Substitutions in a nanobody against a Micrococcaceae tetratrico peptide repeat protein

The target is a tetratrico peptide repeat group 5 domain-containing protein from Micrococcaceae, or possibly one domain of it: MRCARCADPAPPTSTARCRPPRPSPWRSMCAAGTELIMDSWQHRIDGFWQAAPSKDAMTLGVELELLVESGIPAGHAAFERASLHDYLGEEEQAIPLYRMALESGTLSPAKCSEARIQLASSLRNIGEPGPAAAVLQDIGPDDPLHADAQAFLALALFDAAEASAALKTALTALAPALQLYAGPVRRYAQELGNRHLPETR

The starting binder is a nanobody (VHH): EVQLVESGGGLVQPGGSLTLSCAASGFTFSDYAMAWYRQAPGKKRELVAGITKRGNTRYMDSVKGRFTISRDNAKNSVYLQMNSLRAEDTAVYYCATLYFTDNSFDDVWGQGTLVTVSS

Modelled complex:
């Protein structure tokens, strides 16, 4: 049986991945009480996830359902329910909910990219790296999460036994963050896999 | 200023009953889900029960069937009826809004009310 507790001291990083806190505008929401009410469900979701590592699965389930029933849009509710299943290591239950959220047509482009990455991580975790890779390829170069998607794509390619493609993908995504050697790393990554080399027989 | 004031705690024998009350002020009470939490000595604060703004309730398994949460929006109040009390229910009980939820602000808690269940 797969362990469902992401709060264990060393959970798998893909299942322990909590949604990061969203950057909020500096204090503007506090200064406007009405704006707090207008934005409250997203801030409530952010608070739920920030507190999640300190709580057990039953508490998280009860709290999330109370939060969802307080007025979260249906597509976003599906996404958060999927994310909780994923957090608890229940990826088979998360996958259809991620798909429901994506098919709702109500997620922002940024949230769609988050959902695709999380769906792909769940697919990979249940041993479906091909479908995981396919989902991740929908996140194009202009997406702010493209590098994140490429990191997860590299993991899926590794599980699919495409090690050269996995390493090429990872190093290509890493190169822009390098301080001194981005150029050489990018070039060497392009030479991996089916690189044409002069061969001695 | 947001305030939550719990009351109704006390000493009770096993099997007994208590009703806790929480008076809320400083916000639009009817727009928020409310919850009761408890903290026993040396343990983490834990959820007991919650109630949505529309009145839908949820309970942790440890109290289901024994505790009832309710709200009165006209009085800005939430209640916890506790029946069939057990020694393990001994704790300080807190009411809270369910997620005052921008981490740039501390969660709002009341001072709590002590419930002691002992023979």
């Amino acid at each position: 049986m797969r362990c469902a507790r992401c709060a264990d001291p060393a959970p798998p990083t893909s299942t322990a991945r909590c949604r990061p806190p969203r950057p909020s505008p500096w204090r503007s929401m506090c200064a406007a009480g009405t704006e707090l009410i207008m934005d409250s469900w997203q801030h409530r979701i952010d608070g739920f996830w920030q507190a999640a590592p300190s709580k057990d699965a039953m508490t998280l389930g009860v709290e999330l359902e109370l939060l969802v029933e307080s007025g979260i849009p249906a597509g976003h509710a599906a996404f958060e329910r999927a994310s909780l299943h994923d957090y608890l290591g229940e990826e088979e239950q998360a996958i259809p909910l991620y798909r429901m959220a994506l098919e709702s047509g109500t997620l922002s482009p940024a949230k769609c990219s988050e959902a695709r990455i999380q769906l792909a991580s769940s697919l990979r975790n249940i041993g479906e790296p091909g479908p995981a890779a396919a989902v991740l390829q929908d996140i194009g170069p202009d997406d702010p999460l493209h590098a994140d998607a490429q990191a997860f794509l590299a993991l899926a390619l590794f599980d699919a036994a495409e090690a050269s493609a996995a390493l090429k993908t990872a190093l290509t995504a890493l190169a822009p963050a390098l301080q001194l050697y981005a150029g050489p790393v990018r070039r060497y990554a392009q030479e991996l896999g089916n690189r044409h080399l002069p061969e001695t027989r | 200023e947001v305030q939550l004031v719990e009351s109704g705690g006390g000493l009770v024998q096993p099997g007994g009953s208590l009703t806790l009350s929480c008076a809320a002020s400083g916000f639009t009470f009817s727009d928020y889900a409310m919850a009761w939490y408890r903290q026993a000595p040396g343990k983490k604060r834990e959820l007991v029960a919650g109630i949505t703004k529309r009145g839908n309730t949820r309970y942790m398994d440890s109290v289901k069937g024994r505790f009832t949460i309710s709200r009165d929006n006209a009085k800005n109040s939430v209640y916890l009826q506790m029946n069939s009390l057990r020694a393990e229910d001994t704790a300080v009980y807190y009411c809270a809004t369910l997620y005052f939820t921008d981490n740039s602000f501390d969660d709002v808690w009341g001072q709590g009310t002590l419930v002691t269940v002992s023979s």

The site is mostly helical. In one stretch of the target, His43, Arg44 and Phe48 meet the binder's CDR3 loop, and CDR1 also reaches Arg44. In another, hydrophobic Met58, Val62, Leu66 and Leu67 lie among acidic Glu63, Glu65 and Glu69, facing CDR2, CDR3 and the framework. Numbering is sequential along each chain and follows no antibody scheme. All structures and outcomes here come from computation, with none measured in an experiment. Each variant is made from and compared with the reference, the best design so far.

With A33Y in CDR1, the modelled interaction gets much weaker. Binder Ala33 only grazes target Ser70, and the tyrosine variant cannot be placed reliably. There may be too little room here for an aromatic ring.

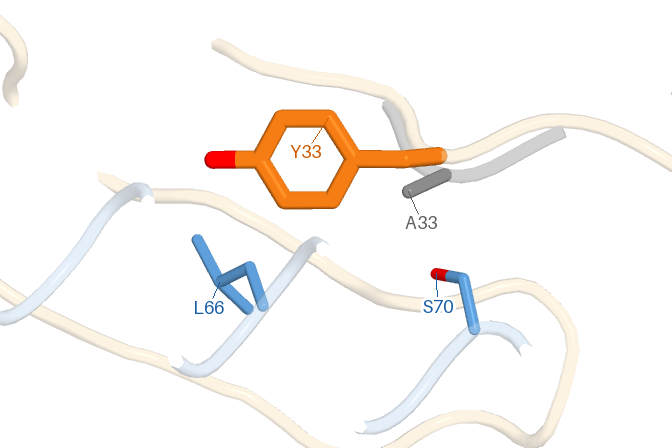
A33Y laid onto the earlier pose near target Leu66 and Ser70, with the old side chain gray, the new one orange and target residues blue. Only one of the repeated predictions is pictured each time, with dashes for its possible hydrogen bonds; a bond that most other predictions lack is treated as absent in the text.

R54S in CDR2 is expected to reduce affinity. Binder Arg54 hydrogen bonds to the backbone of target Glu69, which a short serine may fail to reach in this design. The variant's pose is too uncertain to check this.

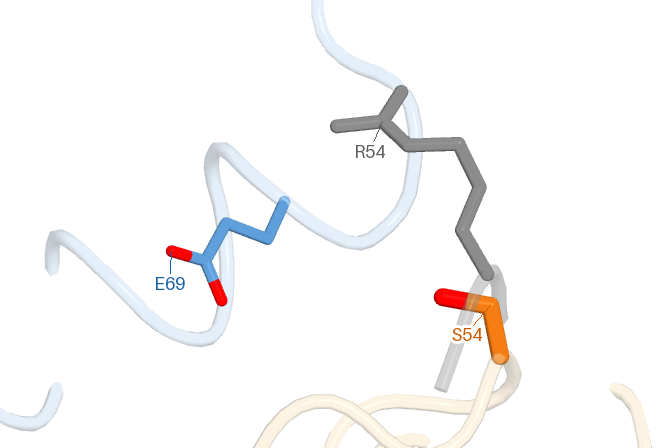
R54S beside target Glu69.

T101S in CDR3 comes out ahead in the prediction and becomes the reference. Binder Thr101 rests against target His43 and Arg44, while serine, which keeps the hydroxyl but lacks the methyl group, only brushes these and Ser40. The lighter contacts do not explain the gain.

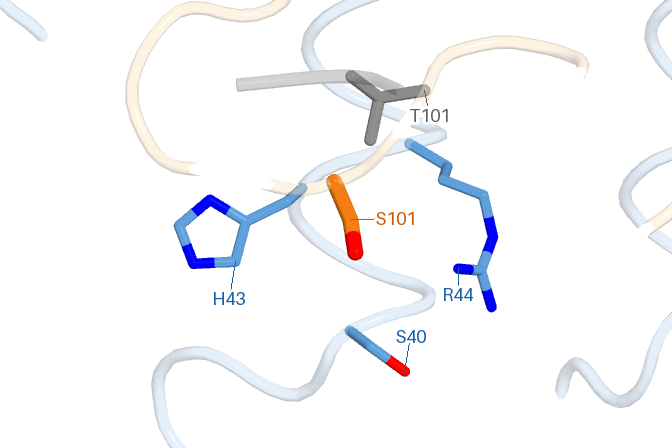
T101S on the new pose, with target Ser40, His43 and Arg44.

With A33P, S101T and N103D, the modelled interface improves, and all three are carried forward. Binder Pro33 settles against target Ser70, the restored Thr101 meets target His43, and position 103 has no lasting contact before or after. Proline may fill a small space and stiffen CDR1, though its contribution is not isolated.

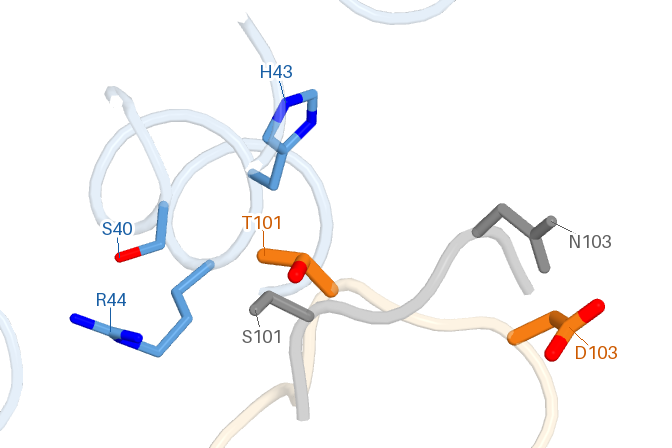
S101T and N103D on the new pose, with target Ser40, His43 and Arg44.

T52Y, L98K and T101E together fall far behind in the prediction, leaving no dependable pose. In the reference, binder Thr52 lies against target Leu66 and Glu69, binder Leu98 against Glu63, Leu66 and Leu67, and binder Thr101 against His43. Added bulk at 52 or a charge beside the target's leucines could each be costly.

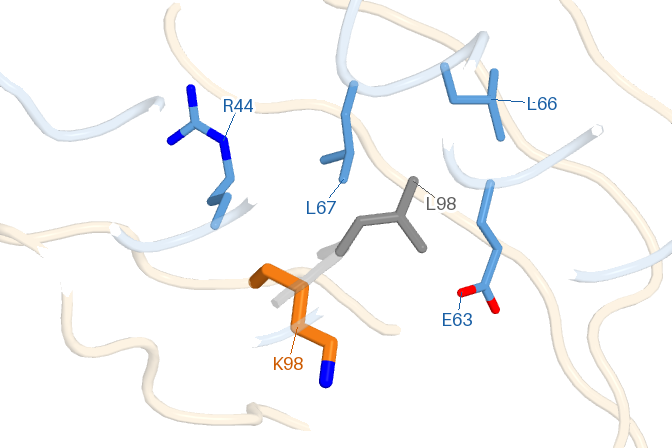
L98K laid onto the earlier pose, with target Arg44, Glu63, Leu66 and Leu67.

The combination of R54S, R58Y and F105N is expected to enhance affinity and becomes the reference. Binder Tyr58 gives up arginine's salt bridges to target Glu65 and Glu69, but hydrogen bonds to Glu69 and extends its packing from Glu65 and Leu66 to Val62. A ring tipped with a hydroxyl plausibly suits this partly hydrophobic, partly acidic surface. Binder Pro33 also gains contact with target Leu66, and binder Asn56 bonds to target Glu69. Binder positions 54 and 105 have no stable contact before or after, which may be why R54S is now tolerated.

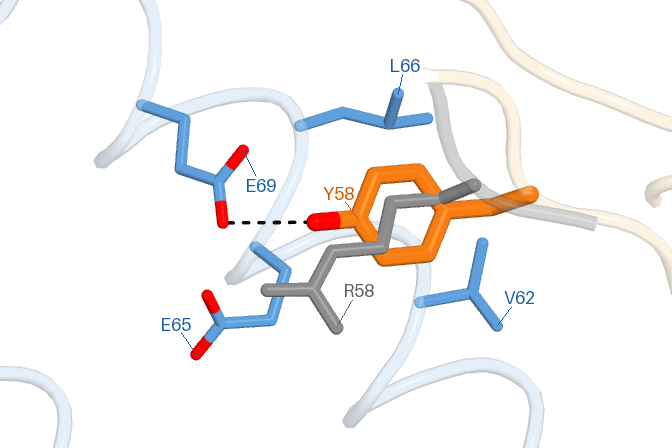
R58Y with target Val62, Glu65, Leu66 and Glu69.

Under K53S, L98G and N105L, the modelled interface deteriorates sharply. Glycine removes the side chain that covered target Glu63, Leu66 and Leu67, probably leaving a gap. Binder residue 53 moves from target Ser70 to Glu69, and binder Leu105 stays out of the interface. The pose shifts, and binder Tyr99 loses target Gly47 and Phe48 while picking up Met38.

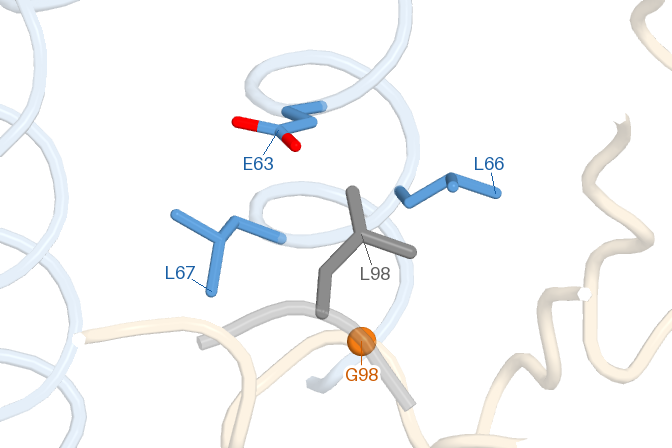
L98G with target Glu63, Leu66 and Leu67.

N56R, Y59F and L98Q are expected to reduce affinity greatly. Binder Arg56 loses the hydrogen bond to target Glu69, and binder residue 59 loses a faint contact with target Met58. Binder Gln98 keeps leucine's packing partners and even bonds to the backbone of target Glu63, but its neighbour Tyr99 loses target Phe48, Ala51 and Lys55. A substituted residue can look well placed while the interface around it suffers.

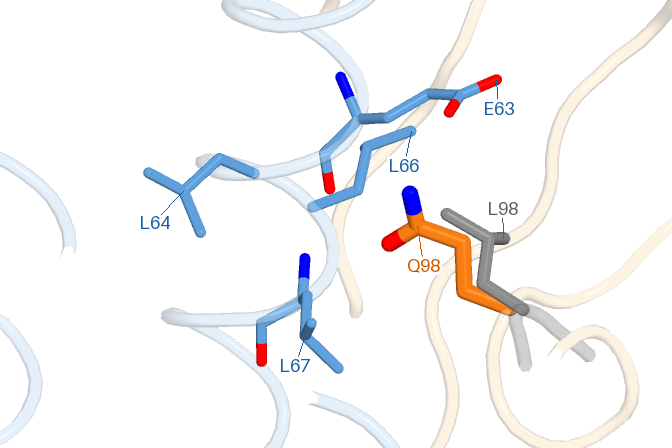
L98Q with target Glu63, Leu64, Leu66 and Leu67.

With Y32N, F100Y and D103S, the modelled interaction gets stronger, and this variant becomes the reference. Where binder Tyr32 leaned on target Arg44, Asn32 forms a hydrogen bond, and binder Thr97 gains a backbone hydrogen bond to the same arginine. The smaller amide may let polar groups gather around it, offsetting the contact binder Leu98 loses with target Leu67. Binder positions 100 and 103 make little or no contact either way.

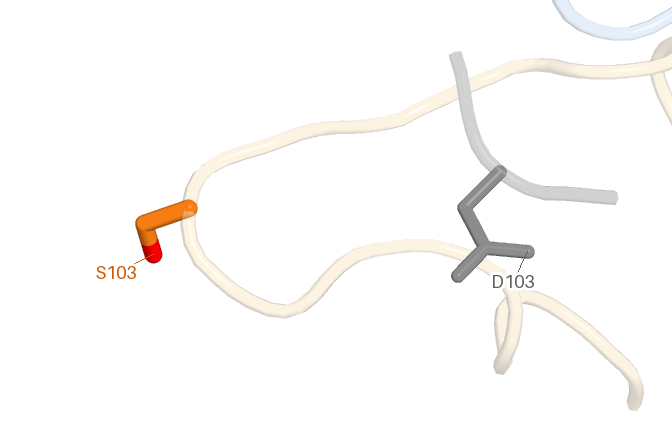
D103S on the new pose, with no target residue close enough to draw.

P33N, T52N and N56K come out far behind in the prediction. Binder Asn33 bonds to the backbone of target Leu66 but leaves Ser70, binder Asn52 only skims target Leu66 and Glu69, and binder Lys56 loses the bond to Glu69 despite its complementary charge. The pose shifts, breaking bonds from binder Asn32 and Thr97 to target Arg44.

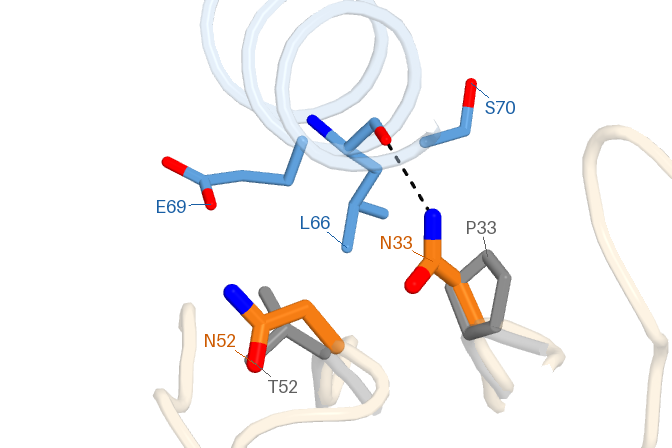
P33N and T52N on the new pose, with target Leu66, Glu69 and Ser70.

After N32D, T101S and D107Y, the modelled interaction is much weaker. The new contacts look attractive: binder Asp32 forms a salt bridge with target Arg44, and binder Tyr107 bonds to target Lys55 and Glu63, while position 101 changes little. However, Arg44 loses its backbone hydrogen bond with binder Thr97 and its packing with binder Tyr99, which may outweigh the additions.

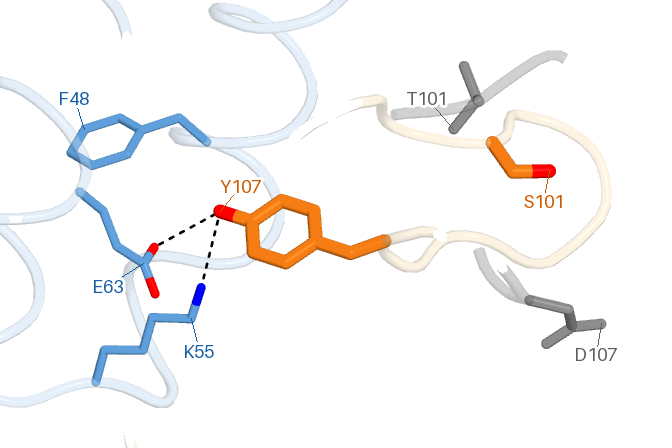
D107Y and T101S on the new pose, with target Phe48, Lys55 and Glu63.

For P33L, L98F and Y99K, a large drop in affinity is predicted, and no reliable pose emerges. In the reference, binder Tyr99 lies against target Arg44, Gly47, Phe48, Ala51 and Glu63, and hydrogen bonds to Lys55 and Glu63. Lysine is unlikely to replace that broad ring, and the larger residues at 33 and 98 may add crowding.

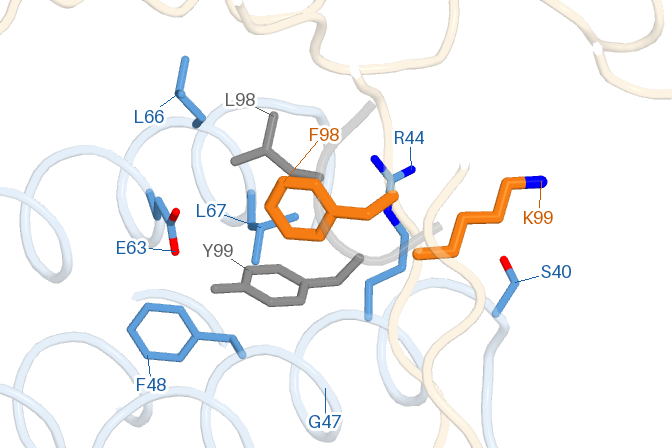
Y99K and L98F laid onto the earlier pose, with target residues including Arg44, Phe48, Glu63 and Leu66.

With N56K, Y99V and Y100W, the modelled interface deteriorates. Binder Val99 retains only a faint touch on target Arg44, and binder Trp100 supplies no lasting contact in return. Hydrogen bonds are also lost from binder position 56 to target Glu69, and from binder Asn32 and Thr97 to Arg44. Removing the ring at 99 is a likely contributor.

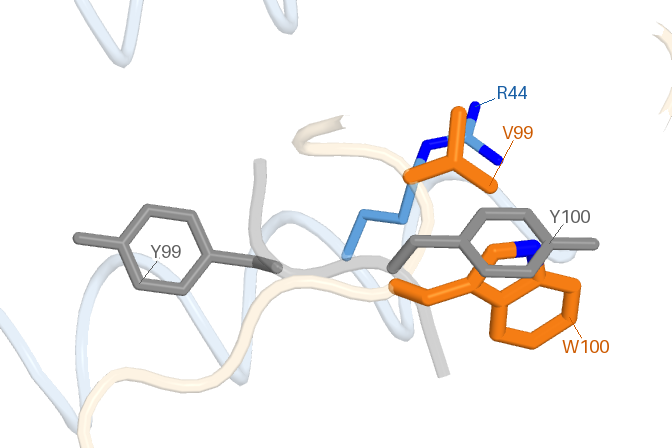
Y99V and Y100W on the new pose, with target Arg44.

T52I alone makes the modelled interaction much weaker. Isoleucine meets target Leu66 and Glu69 as threonine did, but binder Pro33, Leu47 and Lys53 lose their packing with target Leu66, Thr59 and Ser70, respectively. Binder Met60 gains target Val62. The extra bulk or the missing hydroxyl may disturb how the surrounding residues sit.

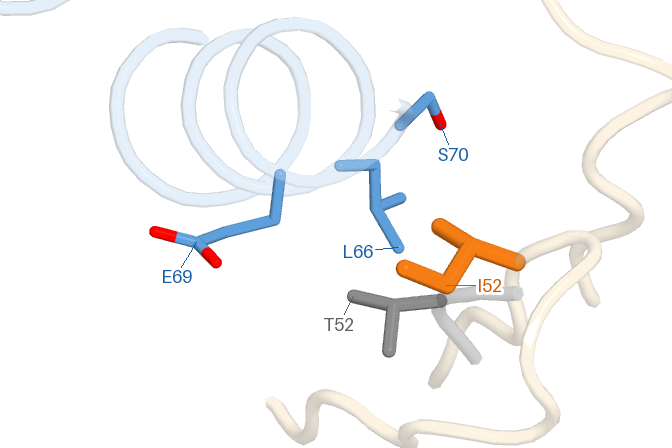
T52I with target Leu66, Glu69 and Ser70.

N32Y, P33A and T57P land far behind in the prediction. Binder Tyr32 loses the hydrogen bond to target Arg44, binder Ala33 loses target Ser70, and the backbone bond between binder Thr97 and Arg44 disappears. This fits a role for asparagine and proline in CDR1, although binder Pro57, which has no stable target contact, could also distort CDR2.

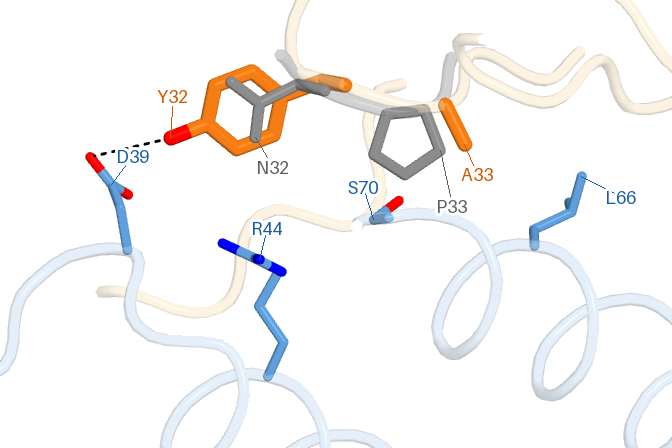
P33A and N32Y with target Asp39, Arg44, Leu66 and Ser70.

Y58T is expected to reduce affinity. Binder Thr58 still meets target Val62 and Leu66, but loses the packing with Glu65 and the hydrogen bond to Glu69. This single substitution suggests that tyrosine's reach to the acidic residues matters.

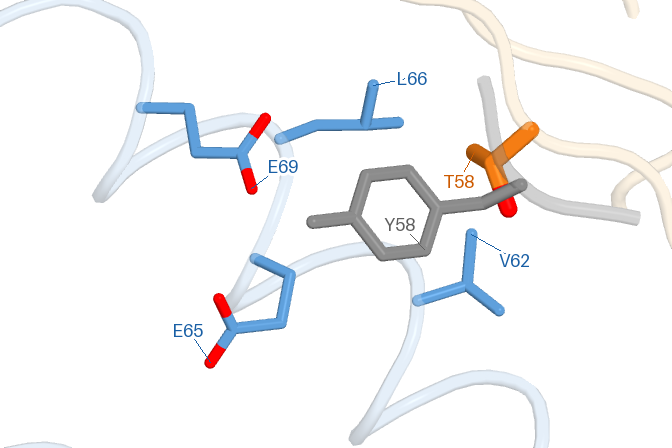
Y58T with target Val62, Glu65, Leu66 and Glu69.

With D31N, P33M and Y100E, the modelled interface deteriorates greatly. Binder positions 31 and 100 are marginal before and after, while binder Met33 keeps target Leu66 but loses Ser70. Binder Thr97, Leu98 and Tyr99 each lose a contact, so the longer side chain at 33 may unsettle CDR3.

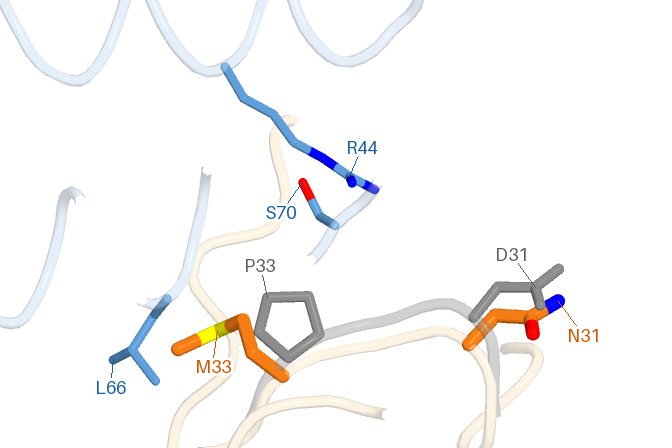
P33M and D31N with target Arg44, Leu66 and Ser70.

N32D, L98D and Y99F are expected to reduce affinity sharply. Both binder aspartates form salt bridges with target Arg44, but position 98 gives up its packing with target Glu63 and Leu66. The pose shifts, and binder Phe99, lacking the hydroxyl, leaves the target's Arg44 to Ala51 stretch for Leu66 and Leu67. Charge pairing appears to be a poor exchange for the earlier fit.

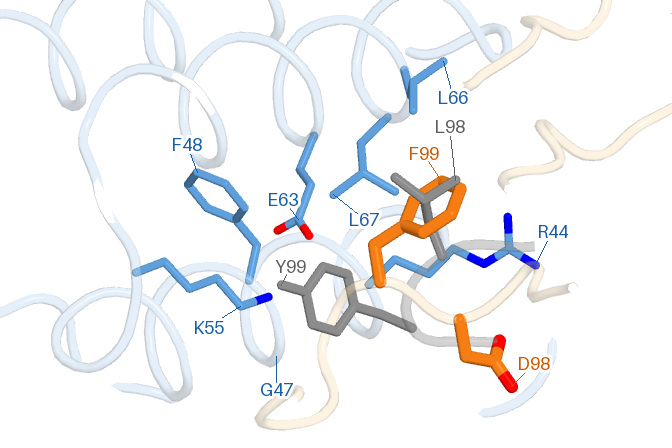
Y99F and L98D with target residues including Arg44, Lys55, Glu63 and Leu66.

The best design overall is the reference established by Y32N, F100Y and D103S. It comes out far ahead of the start in the prediction and has a confidently modelled interface. Its sequence differs from the start by Y32N, A33P, R54S, R58Y, F100Y, N103S and F105N: EVQLVESGGGLVQPGGSLTLSCAASGFTFSDNPMAWYRQAPGKKRELVAGITKSGNTYYMDSVKGRFTISRDNAKNSVYLQMNSLRAEDTAVYYCATLYYTDSSNDDVWGQGTLVTVSS

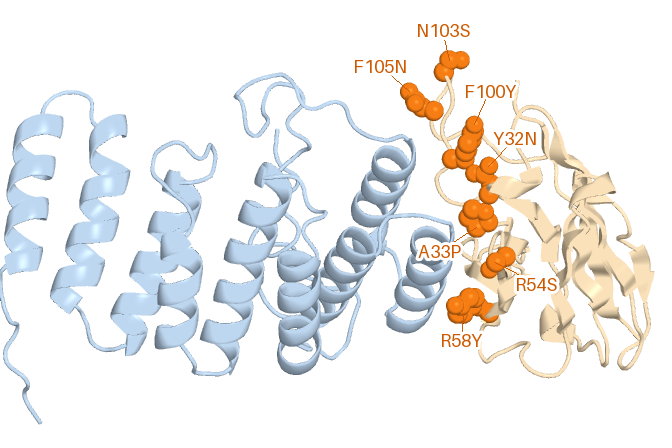
The final complex, with the target pale blue, the binder pale orange and side chains that differ from the start as orange spheres.

The predictions favor a binder that holds both helical stretches of this target. In CDR3, that means an aliphatic Leu98 against target Glu63 and Leu66, and a Tyr99 whose ring reaches target Phe48 while it hydrogen bonds to Lys55 and Glu63. Target Arg44 appears best served by neutral hydrogen bonds from binder Asn32, Thr97 and the CDR3 backbone. Around target Leu66, Glu69 and Ser70, the favored binder residues are compact Pro33 and Thr52, with Asn56 and Tyr58 as hydrogen bond partners. Framework Tyr37, Leu47 and Met60 complete the interface, though no variant tests them.

The predictions disfavor designs with bulky residues at binder positions 33 or 52, glycine or a polar or charged residue at 98, or no tyrosine at 58 or 99. They also disfavor new salt bridges gained at the cost of existing packing and backbone bonds. Single substitutions support the preferences at 33, 52 and 58, while the rest are inferred from substitutions made together.